The target was a PadR family transcriptional regulator from Halobacteria, a class of DNA-binding proteins; the sequence used may be only one of its domains. The site was a loop, Leu18 to Ser22, running into a helix that presents Gln24, Ala25, Glu28, Leu29, Glu32 and Asp33, with Val34 and Gly35 at its far end. It is strongly acidic, with small greasy patches between the charges.

Target: MFELTGFQRDLLYVIASLDRPSGQAVKELFEEDVGEVNHGRLYPNLDTLVNRSLVSKGQLDRRTNYYEITEEGLELLRERRAWENRMVEFLD

The binder was an antibody Fv, with heavy chain HC and light chain LC, each numbered sequentially from its first residue.

Starting binder: VH: QVQLVQSEAEVKKPGSSVKVSCKASGGTFDNYVISWVRQAPGQGLEWMGGIYTNNGETNYAQKFQGRVTITADKSTSTAYMELSSLRSEDTAVYYCARHFQGKRRSSNVRFTYWGQGTLVTVSS VL: DIQMTQSPSSLSASVGDRVTITCRASQSIYSFLNWYQQKPGKAPKLLIYAASSLQSGVPSRFSGSGSGTDFTLTISSLQPEDFATYYCQQYYTYPLTFGQGTKVEIK

In silico complex, binder last:
Amino acid sequence: MFELTGFQRDLLYVIASLDRPSGQAVKELFEEDVGEVNHGRLYPNLDTLVNRSLVSKGQLDRRTNYYEITEEGLELLRERRAWENRMVEFLD
Amino acid sequence: QVQLVQSEAEVKKPGSSVKVSCKASGGTFDNYVISWVRQAPGQGLEWMGGIYTNNGETNYAQKFQGRVTITADKSTSTAYMELSSLRSEDTAVYYCARHFQGKRRSSNVRFTYWGQGTLVTVSS
Amino acid sequence: DIQMTQSPSSLSASVGDRVTITCRASQSIYSFLNWYQQKPGKAPKLLIYAASSLQSGVPSRFSGSGSGTDFTLTISSLQPEDFATYYCQQYYTYPLTFGQGTKVEIK
Repeated sequence: MFELTGFQRDLLYVIASLDRPSGQAVKELFEEDVGEVNHGRLYPNLDTLVNRSLVSKGQLDRRTNYYEITEEGLELLRERRAWENRMVEFLD
Repeated sequence: QVQLVQSEAEVKKPGSSVKVSCKASGGTFDNYVISWVRQAPGQGLEWMGGIYTNNGETNYAQKFQGRVTITADKSTSTAYMELSSLRSEDTAVYYCARHFQGKRRSSNVRFTYWGQGTLVTVSS
Repeated sequence: DIQMTQSPSSLSASVGDRVTITCRASQSIYSFLNWYQQKPGKAPKLLIYAASSLQSGVPSRFSGSGSGTDFTLTISSLQPEDFATYYCQQYYTYPLTFGQGTKVEIK
């Protein structure tokens, strides 16, 4: 099973937090919280998440796509949080 | 680069209305609440209300309920605030500002980007 | 509505001073509190969110602390560009409310 990079996981969290965001909305929130990202890095990684069925892609209009986390994507994030809680339990 | 550009300063008579615009550029117009915050001369900041850009849903401070109308036009990426029945105490700088809106009542209410402000002067 | 009360209303300080501003909420707002800086004629600028998280691009001399009802903004070594008015703002519930402001003036 292919494992997500840190960047891809961060994108998945950002998408999950928003309401069917455009790629531009994903980029802007990511840049507020995590760090700068350009189009050449962003969109291939969004496509990877879509190809892995962790995110679905639709159209807001003729020029703009939206992204939405799938149930499979939500389960991956739940498993990641459980693992993180075990690794750094002392932070609680 | 995200910018919120507001309409020019206005001078109004008591009893009239004002409509201030806030045009978003350099970024997306989805998944934000556009809020309006005013500041009377020498006074603090006062939140008036906001509009969710995805569906046009509004929330108003009770003080302004019935006098304020906040709207948005997705095709021009512009939000509007109209305040009616103006009085001298409505003289203020009116700011627009935005924050991300999450799927639920969000802990992400932080106003990262603000418009430059629009001075509205109400005098006879 | 949740009232936000800042103290002091104003203060005079010199470059290099440690400055502390407090903000009290009329009920628990947990950590749903922001701090803003505003210079004359300018829009507010976000400094701190979630009571203690530093906004990107804000100097590390700014810090926030507190939870529940009592919050503090600290400037560890005041710089010339820090002379401004500072506001706290709660976002626990609507309406969003701001403190009345603290003006930091040059001594």

Every structure and every binding outcome here was computed from predicted interfaces; none has been measured. Each mutant was built on the best design so far, called the parent.

In the starting model, CDR-H1 lay over the loop and the start of the helix. In CDR-H3, HC Arg98 and Arg110 formed salt bridges with target Glu28 and with Glu32 and Asp33, while HC Phe100 packed between them on the helix.

The first mutant carried Q101N in CDR-H3, where HC Gln101 only grazed target Leu18. According to the structural model, the swap left binding about unchanged, and the parent stayed. Asn101 gained a backbone-to-backbone hydrogen bond with target Asp19, but HC Thr28 lost its hydrogen bonds to Ser22 and Glu28. These changes may have offset each other.

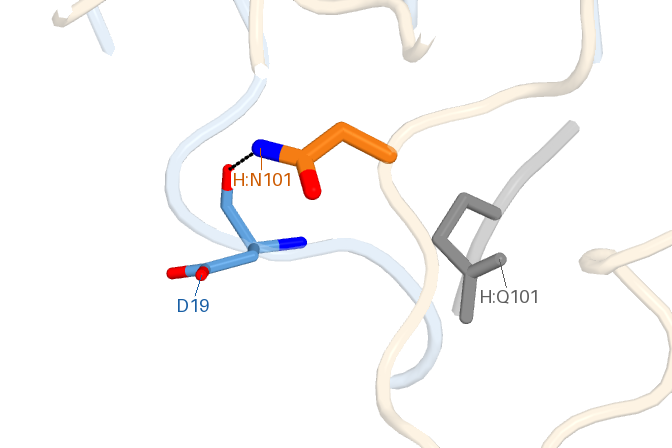
HC Q101N beside target Asp19, with the old side chain gray, the new one orange and the target blue. Only one of the repeated predictions is pictured each time, with dashes for its possible hydrogen bonds; a bond that most other predictions lack is treated as absent in the text.

N31L came next, in CDR-H1. HC Asn31 packed on target Leu18 and Asp19, and its side chain hydrogen-bonded to the backbone of Asp19. Binding dropped, per model, and the swap was not kept. Leu31 could not be placed with confidence, so the contacts do not explain the loss.

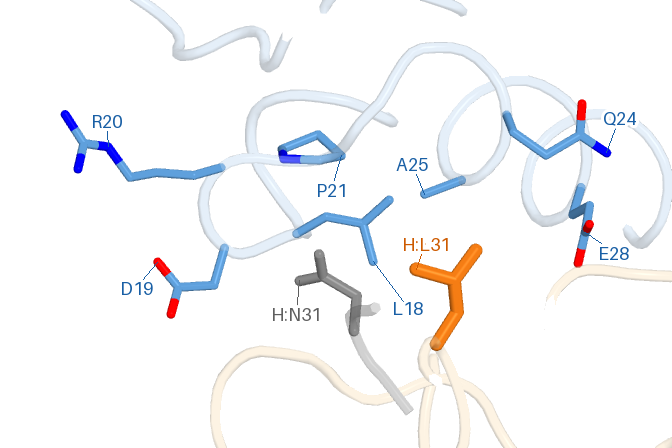
HC N31L near target Leu18, Asp19, Pro21 and Ala25.

N31K + Y113A revisited that position and added one in CDR-H3, where HC Tyr113 lightly touched target Glu32. Predicted affinity for the pair went down, and the parent stood. Neither new side chain had a reliable position, and the model cannot say which swap did the harm.

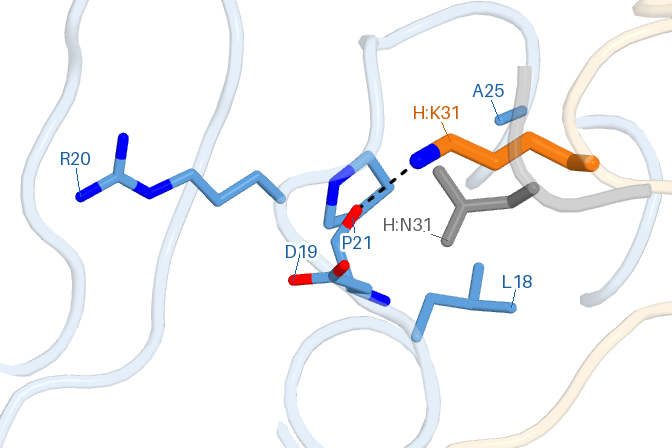
HC N31K near target Leu18, Asp19, Pro21 and Ala25.

K103Y was made in CDR-H3. The side chain of HC Lys103 hydrogen-bonded to the backbone of target Ala16, its backbone paired with that of Ser17, and it packed on Leu18. The mutant was expected to bind about as avidly as the parent, which was retained. Tyr103 kept the Ser17 and Leu18 contacts but lost the one to Ala16; keeping most of the local contact may be why little changed.

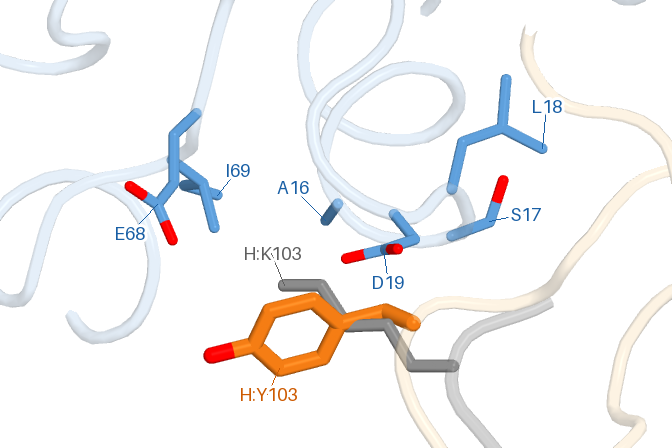
HC K103Y beside target Ala16, Ser17, Leu18 and Asp19.

Y52L, in CDR-H2, replaced a tyrosine that hydrogen-bonded to target Asp19. For binding, the swap was predicted to be neutral, and it was not carried forward. Leu52 made no steady contact with the target. HC Asn31 picked up hydrogen bonds to Ser22, which may have made up for the loss.

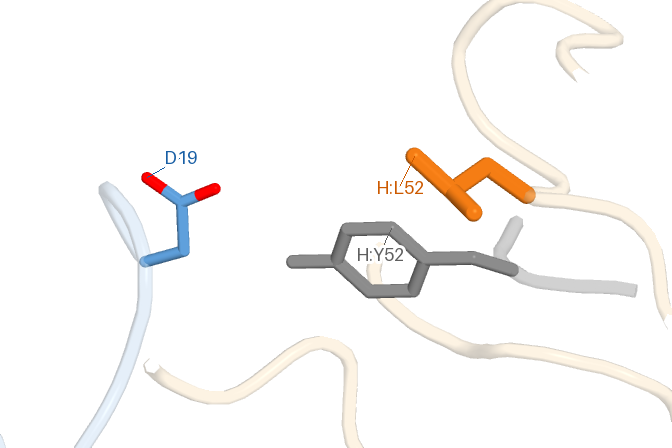
HC Y52L near target Asp19.

D30S, in CDR-H1, removed an aspartate that hydrogen-bonded to both the side chain and the backbone of target Ser22. Predicted binding barely moved, so the parent remained. Ser30 only brushed target Leu60, while HC Asn31 took up hydrogen bonds to Ser22 and to the backbone of Arg20. That neighbor may have covered for the missing aspartate.

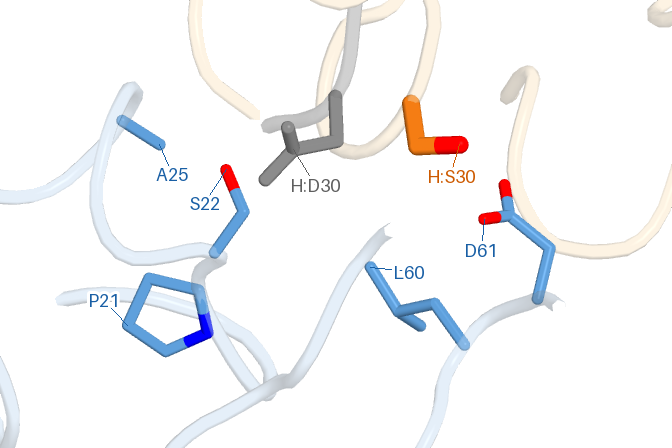
HC D30S near target Pro21, Ser22, Ala25, Leu60 and Asp61.

G26D + Y113K paired a CDR-H1 swap with one in CDR-H3. HC Gly26 sat lightly against target Gln24 and Glu28, and HC Tyr113 against Glu32. According to the structural model, the pair left binding about where it was, and the parent was unchanged. Asp26 put a negative charge close to Glu28, normally unfavorable, and Lys113 found no steady partner. The contacts do not show what balanced this.

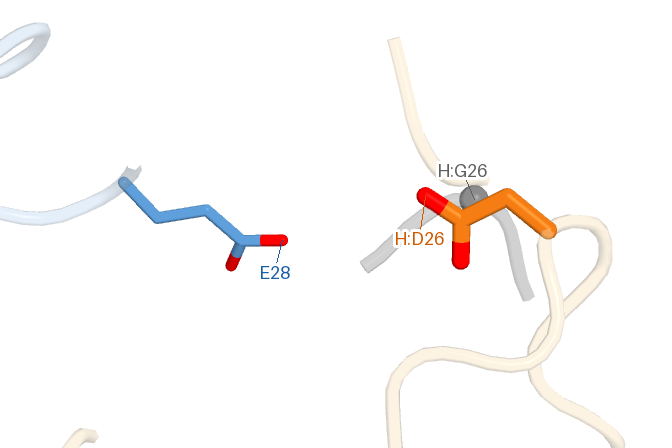
HC G26D facing target Glu28.

Y32R was tried in CDR-H1, where HC Tyr32 hydrogen-bonded to target Glu28. Binding held roughly steady, per model, and the swap was set aside. Arg32 formed a salt bridge with the same glutamate. One polar partner for Glu28 had replaced another, which may be why the result was level.

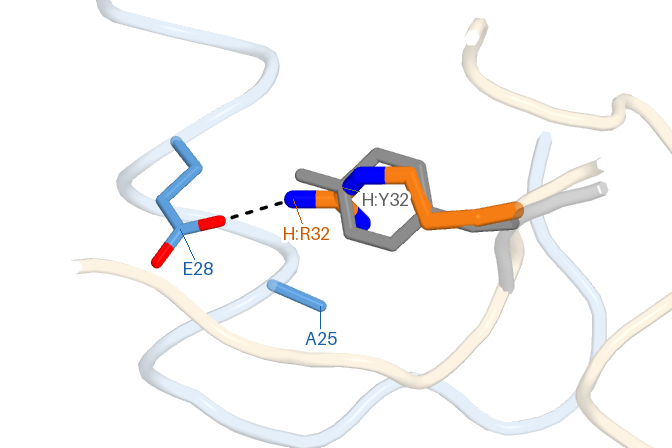
HC Y32R beside target Ala25 and Glu28.

S56V moved to CDR-L2 of the light chain, where LC Ser56 had no steady contact with the target. Predicted affinity went up, and this mutant became the parent. Val56 packed on target Asp33 and Val34, while HC Thr112 and LC Tyr49 gained hydrogen bonds to Glu32 and Asp33. HC Tyr52 and Asn54 lost hydrogen bonds to Asp19. A greasy side chain beside Val34 probably helped.

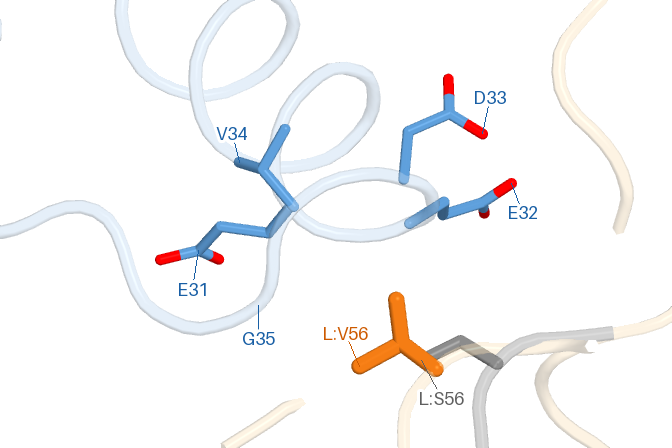
LC S56V against target Glu32, Asp33, Val34 and Gly35.

K103D, on the new parent, returned to the lysine that reached the backbone of target Ala16, paired with Ser17 and packed on Leu18. The mutant was expected to bind less avidly than the parent, so it was dropped. Asp103 kept no steady contact. A negative charge probably suits this acidic surface poorly, whereas the uncharged Tyr103 had been tolerated.

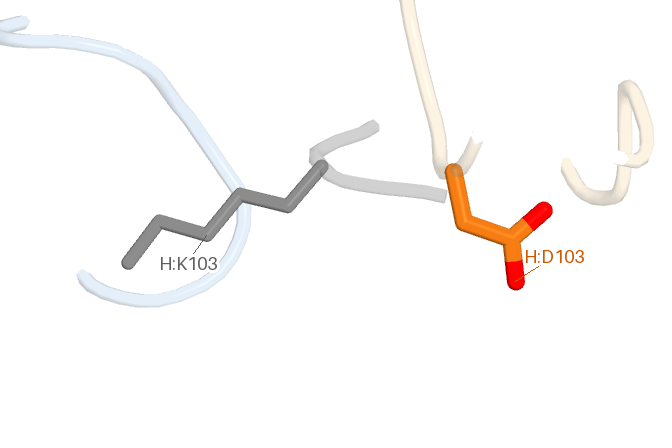
HC K103D, with the old binder laid onto the new pose and no target residue close enough to be drawn.

G102L put a large side chain in CDR-H3, where HC Gly102 just reached target Ser17. The swap was predicted to be beneficial, and it was carried forward. Leu102 lay near Ser17, Leu18 and Leu29, though only lightly against them. HC Tyr32 regained a hydrogen bond to Glu28, while LC Tyr49 lost its bond to Asp33. Added greasy surface near the two leucines is a plausible but partial reason.

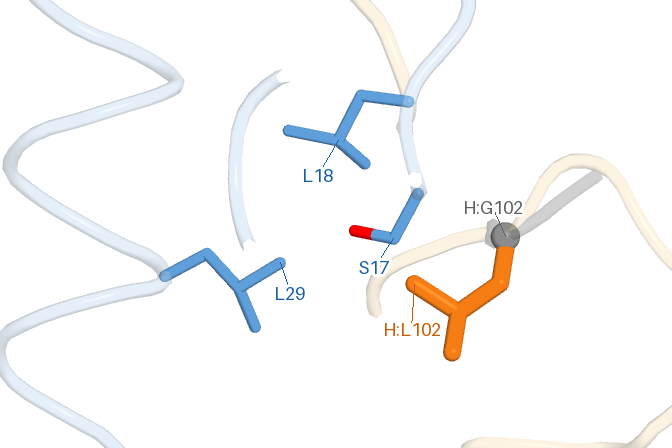
HC G102L near target Ser17, Leu18 and Leu29.

L102A + R110G cut back two CDR-H3 side chains: the new leucine, and the arginine that formed salt bridges with target Glu32 and Asp33. Predicted binding was greatly impaired, and the parent stayed. Neither replacement was placed with confidence. Glycine cannot supply the lost positive charge, a likely contributor, but the pair does not separate the two effects.

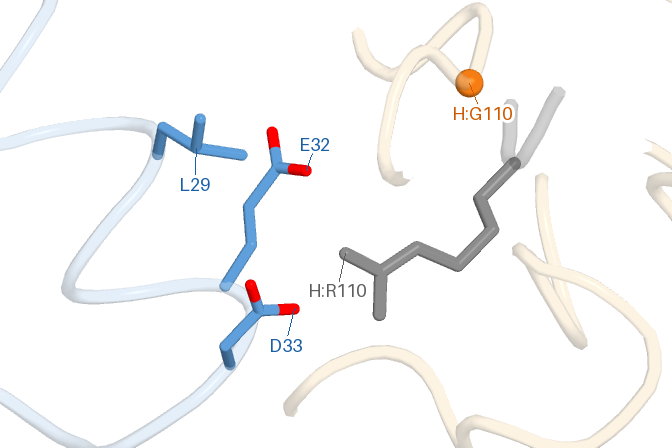
HC R110G near target Leu29, Glu32 and Asp33.

N31H + Q101L joined CDR-H1 to CDR-H3. HC Asn31 packed on target Leu18 and hydrogen-bonded to the backbone of Asp19; HC Gln101 grazed Leu18. According to the structural model, the pair increased binding by a large margin and became the parent. His31 packed on Pro21 and Ala25, while Leu101 still only skimmed Leu18. Elsewhere, HC Arg98 gained a salt bridge to Glu32 and Leu102 packed on Leu29, but HC Asp30 lost its hydrogen bonds to Ser22. The broader packing may have helped; credit cannot be split between the swaps.

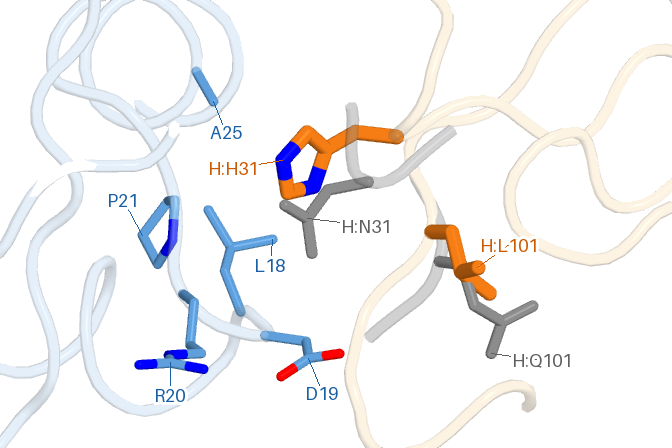
HC N31H + Q101L near target Leu18, Asp19, Pro21 and Ala25.

F100I was made in CDR-H3, where HC Phe100 packed on target Leu18, Ala25, Glu28 and Leu29. Binding dropped sharply, per model, and the parent was kept. Ile100 still packed on Glu28 and Leu29, and also on Glu32, but no longer on Leu18 or Ala25. The smaller, non-aromatic side chain probably filled the greasy patch less well.

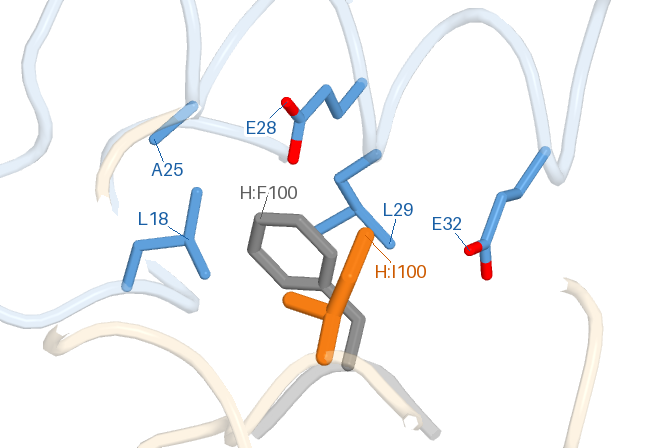
HC F100I against target Leu18, Ala25, Glu28, Leu29 and Glu32.

V56Y returned to CDR-L2, where LC Val56 packed on target Glu32, Asp33, Val34 and Gly35. Predicted affinity went up again, and the mutant was carried forward. Tyr56 packed on Asp33, Val34 and Gly35, and HC Leu102 now packed on Leu18. The larger aromatic surface may have helped, although the list of residues touched did not grow.

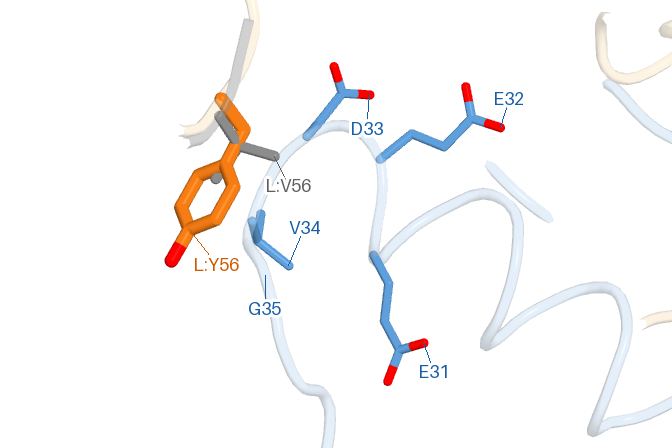
LC V56Y against target Glu32, Asp33, Val34 and Gly35.

Y32F removed only the hydroxyl of HC Tyr32, which hydrogen-bonded to and packed on target Glu28. The mutant was expected to bind less avidly than the parent, so the tyrosine stayed. Phe32 hardly met Glu28, and HC Arg98 lost its salt bridge to Glu32. Loss of a polar partner for Glu28 is the likely reason, in keeping with the tolerated arginine.

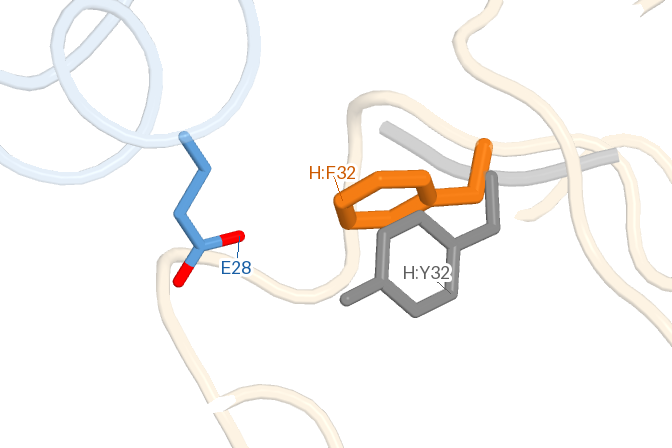
HC Y32F beside target Glu28.

The best design overall was therefore the V56Y mutant, which carried HC N31H, Q101L and G102L with LC S56Y. It was predicted to bind far better than the starting binder.

Final binder: VH: QVQLVQSEAEVKKPGSSVKVSCKASGGTFDHYVISWVRQAPGQGLEWMGGIYTNNGETNYAQKFQGRVTITADKSTSTAYMELSSLRSEDTAVYYCARHFLLKRRSSNVRFTYWGQGTLVTVSS VL: DIQMTQSPSSLSASVGDRVTITCRASQSIYSFLNWYQQKPGKAPKLLIYAASSLQYGVPSRFSGSGSGTDFTLTISSLQPEDFATYYCQQYYTYPLTFGQGTKVEIK

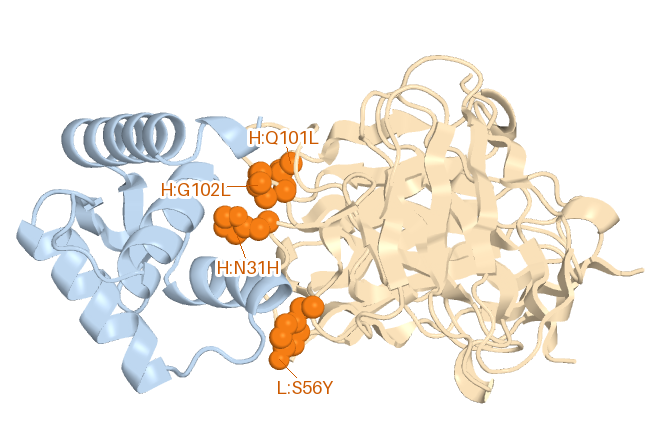
The whole final complex, target pale blue and binder pale orange, with side chains that differ from the start as orange spheres.

For this target, the predictions favored positive charge against the acidic helix. HC Arg98 met Glu28 and Glu32, and HC Arg110 met Glu32 and Asp33; losing Arg110 together with Leu102 was very costly. HC position 32 needed a polar partner for Glu28: tyrosine or arginine served, phenylalanine did not. HC position 100 favored phenylalanine over isoleucine, and position 102 favored leucine over glycine. At HC position 103, lysine and tyrosine were about equal, while aspartate was best avoided. LC position 56 favored greasy or aromatic bulk near Val34, with tyrosine ahead of valine and valine ahead of serine.

HC position 31 was sensitive. Histidine did well alongside Leu101, leucine did poorly, and lysine did poorly in a pair with Y113A, so histidine's own share remains open. HC positions 30 and 52 tolerated the single swaps tried, and would be reasonable places to accommodate other design needs.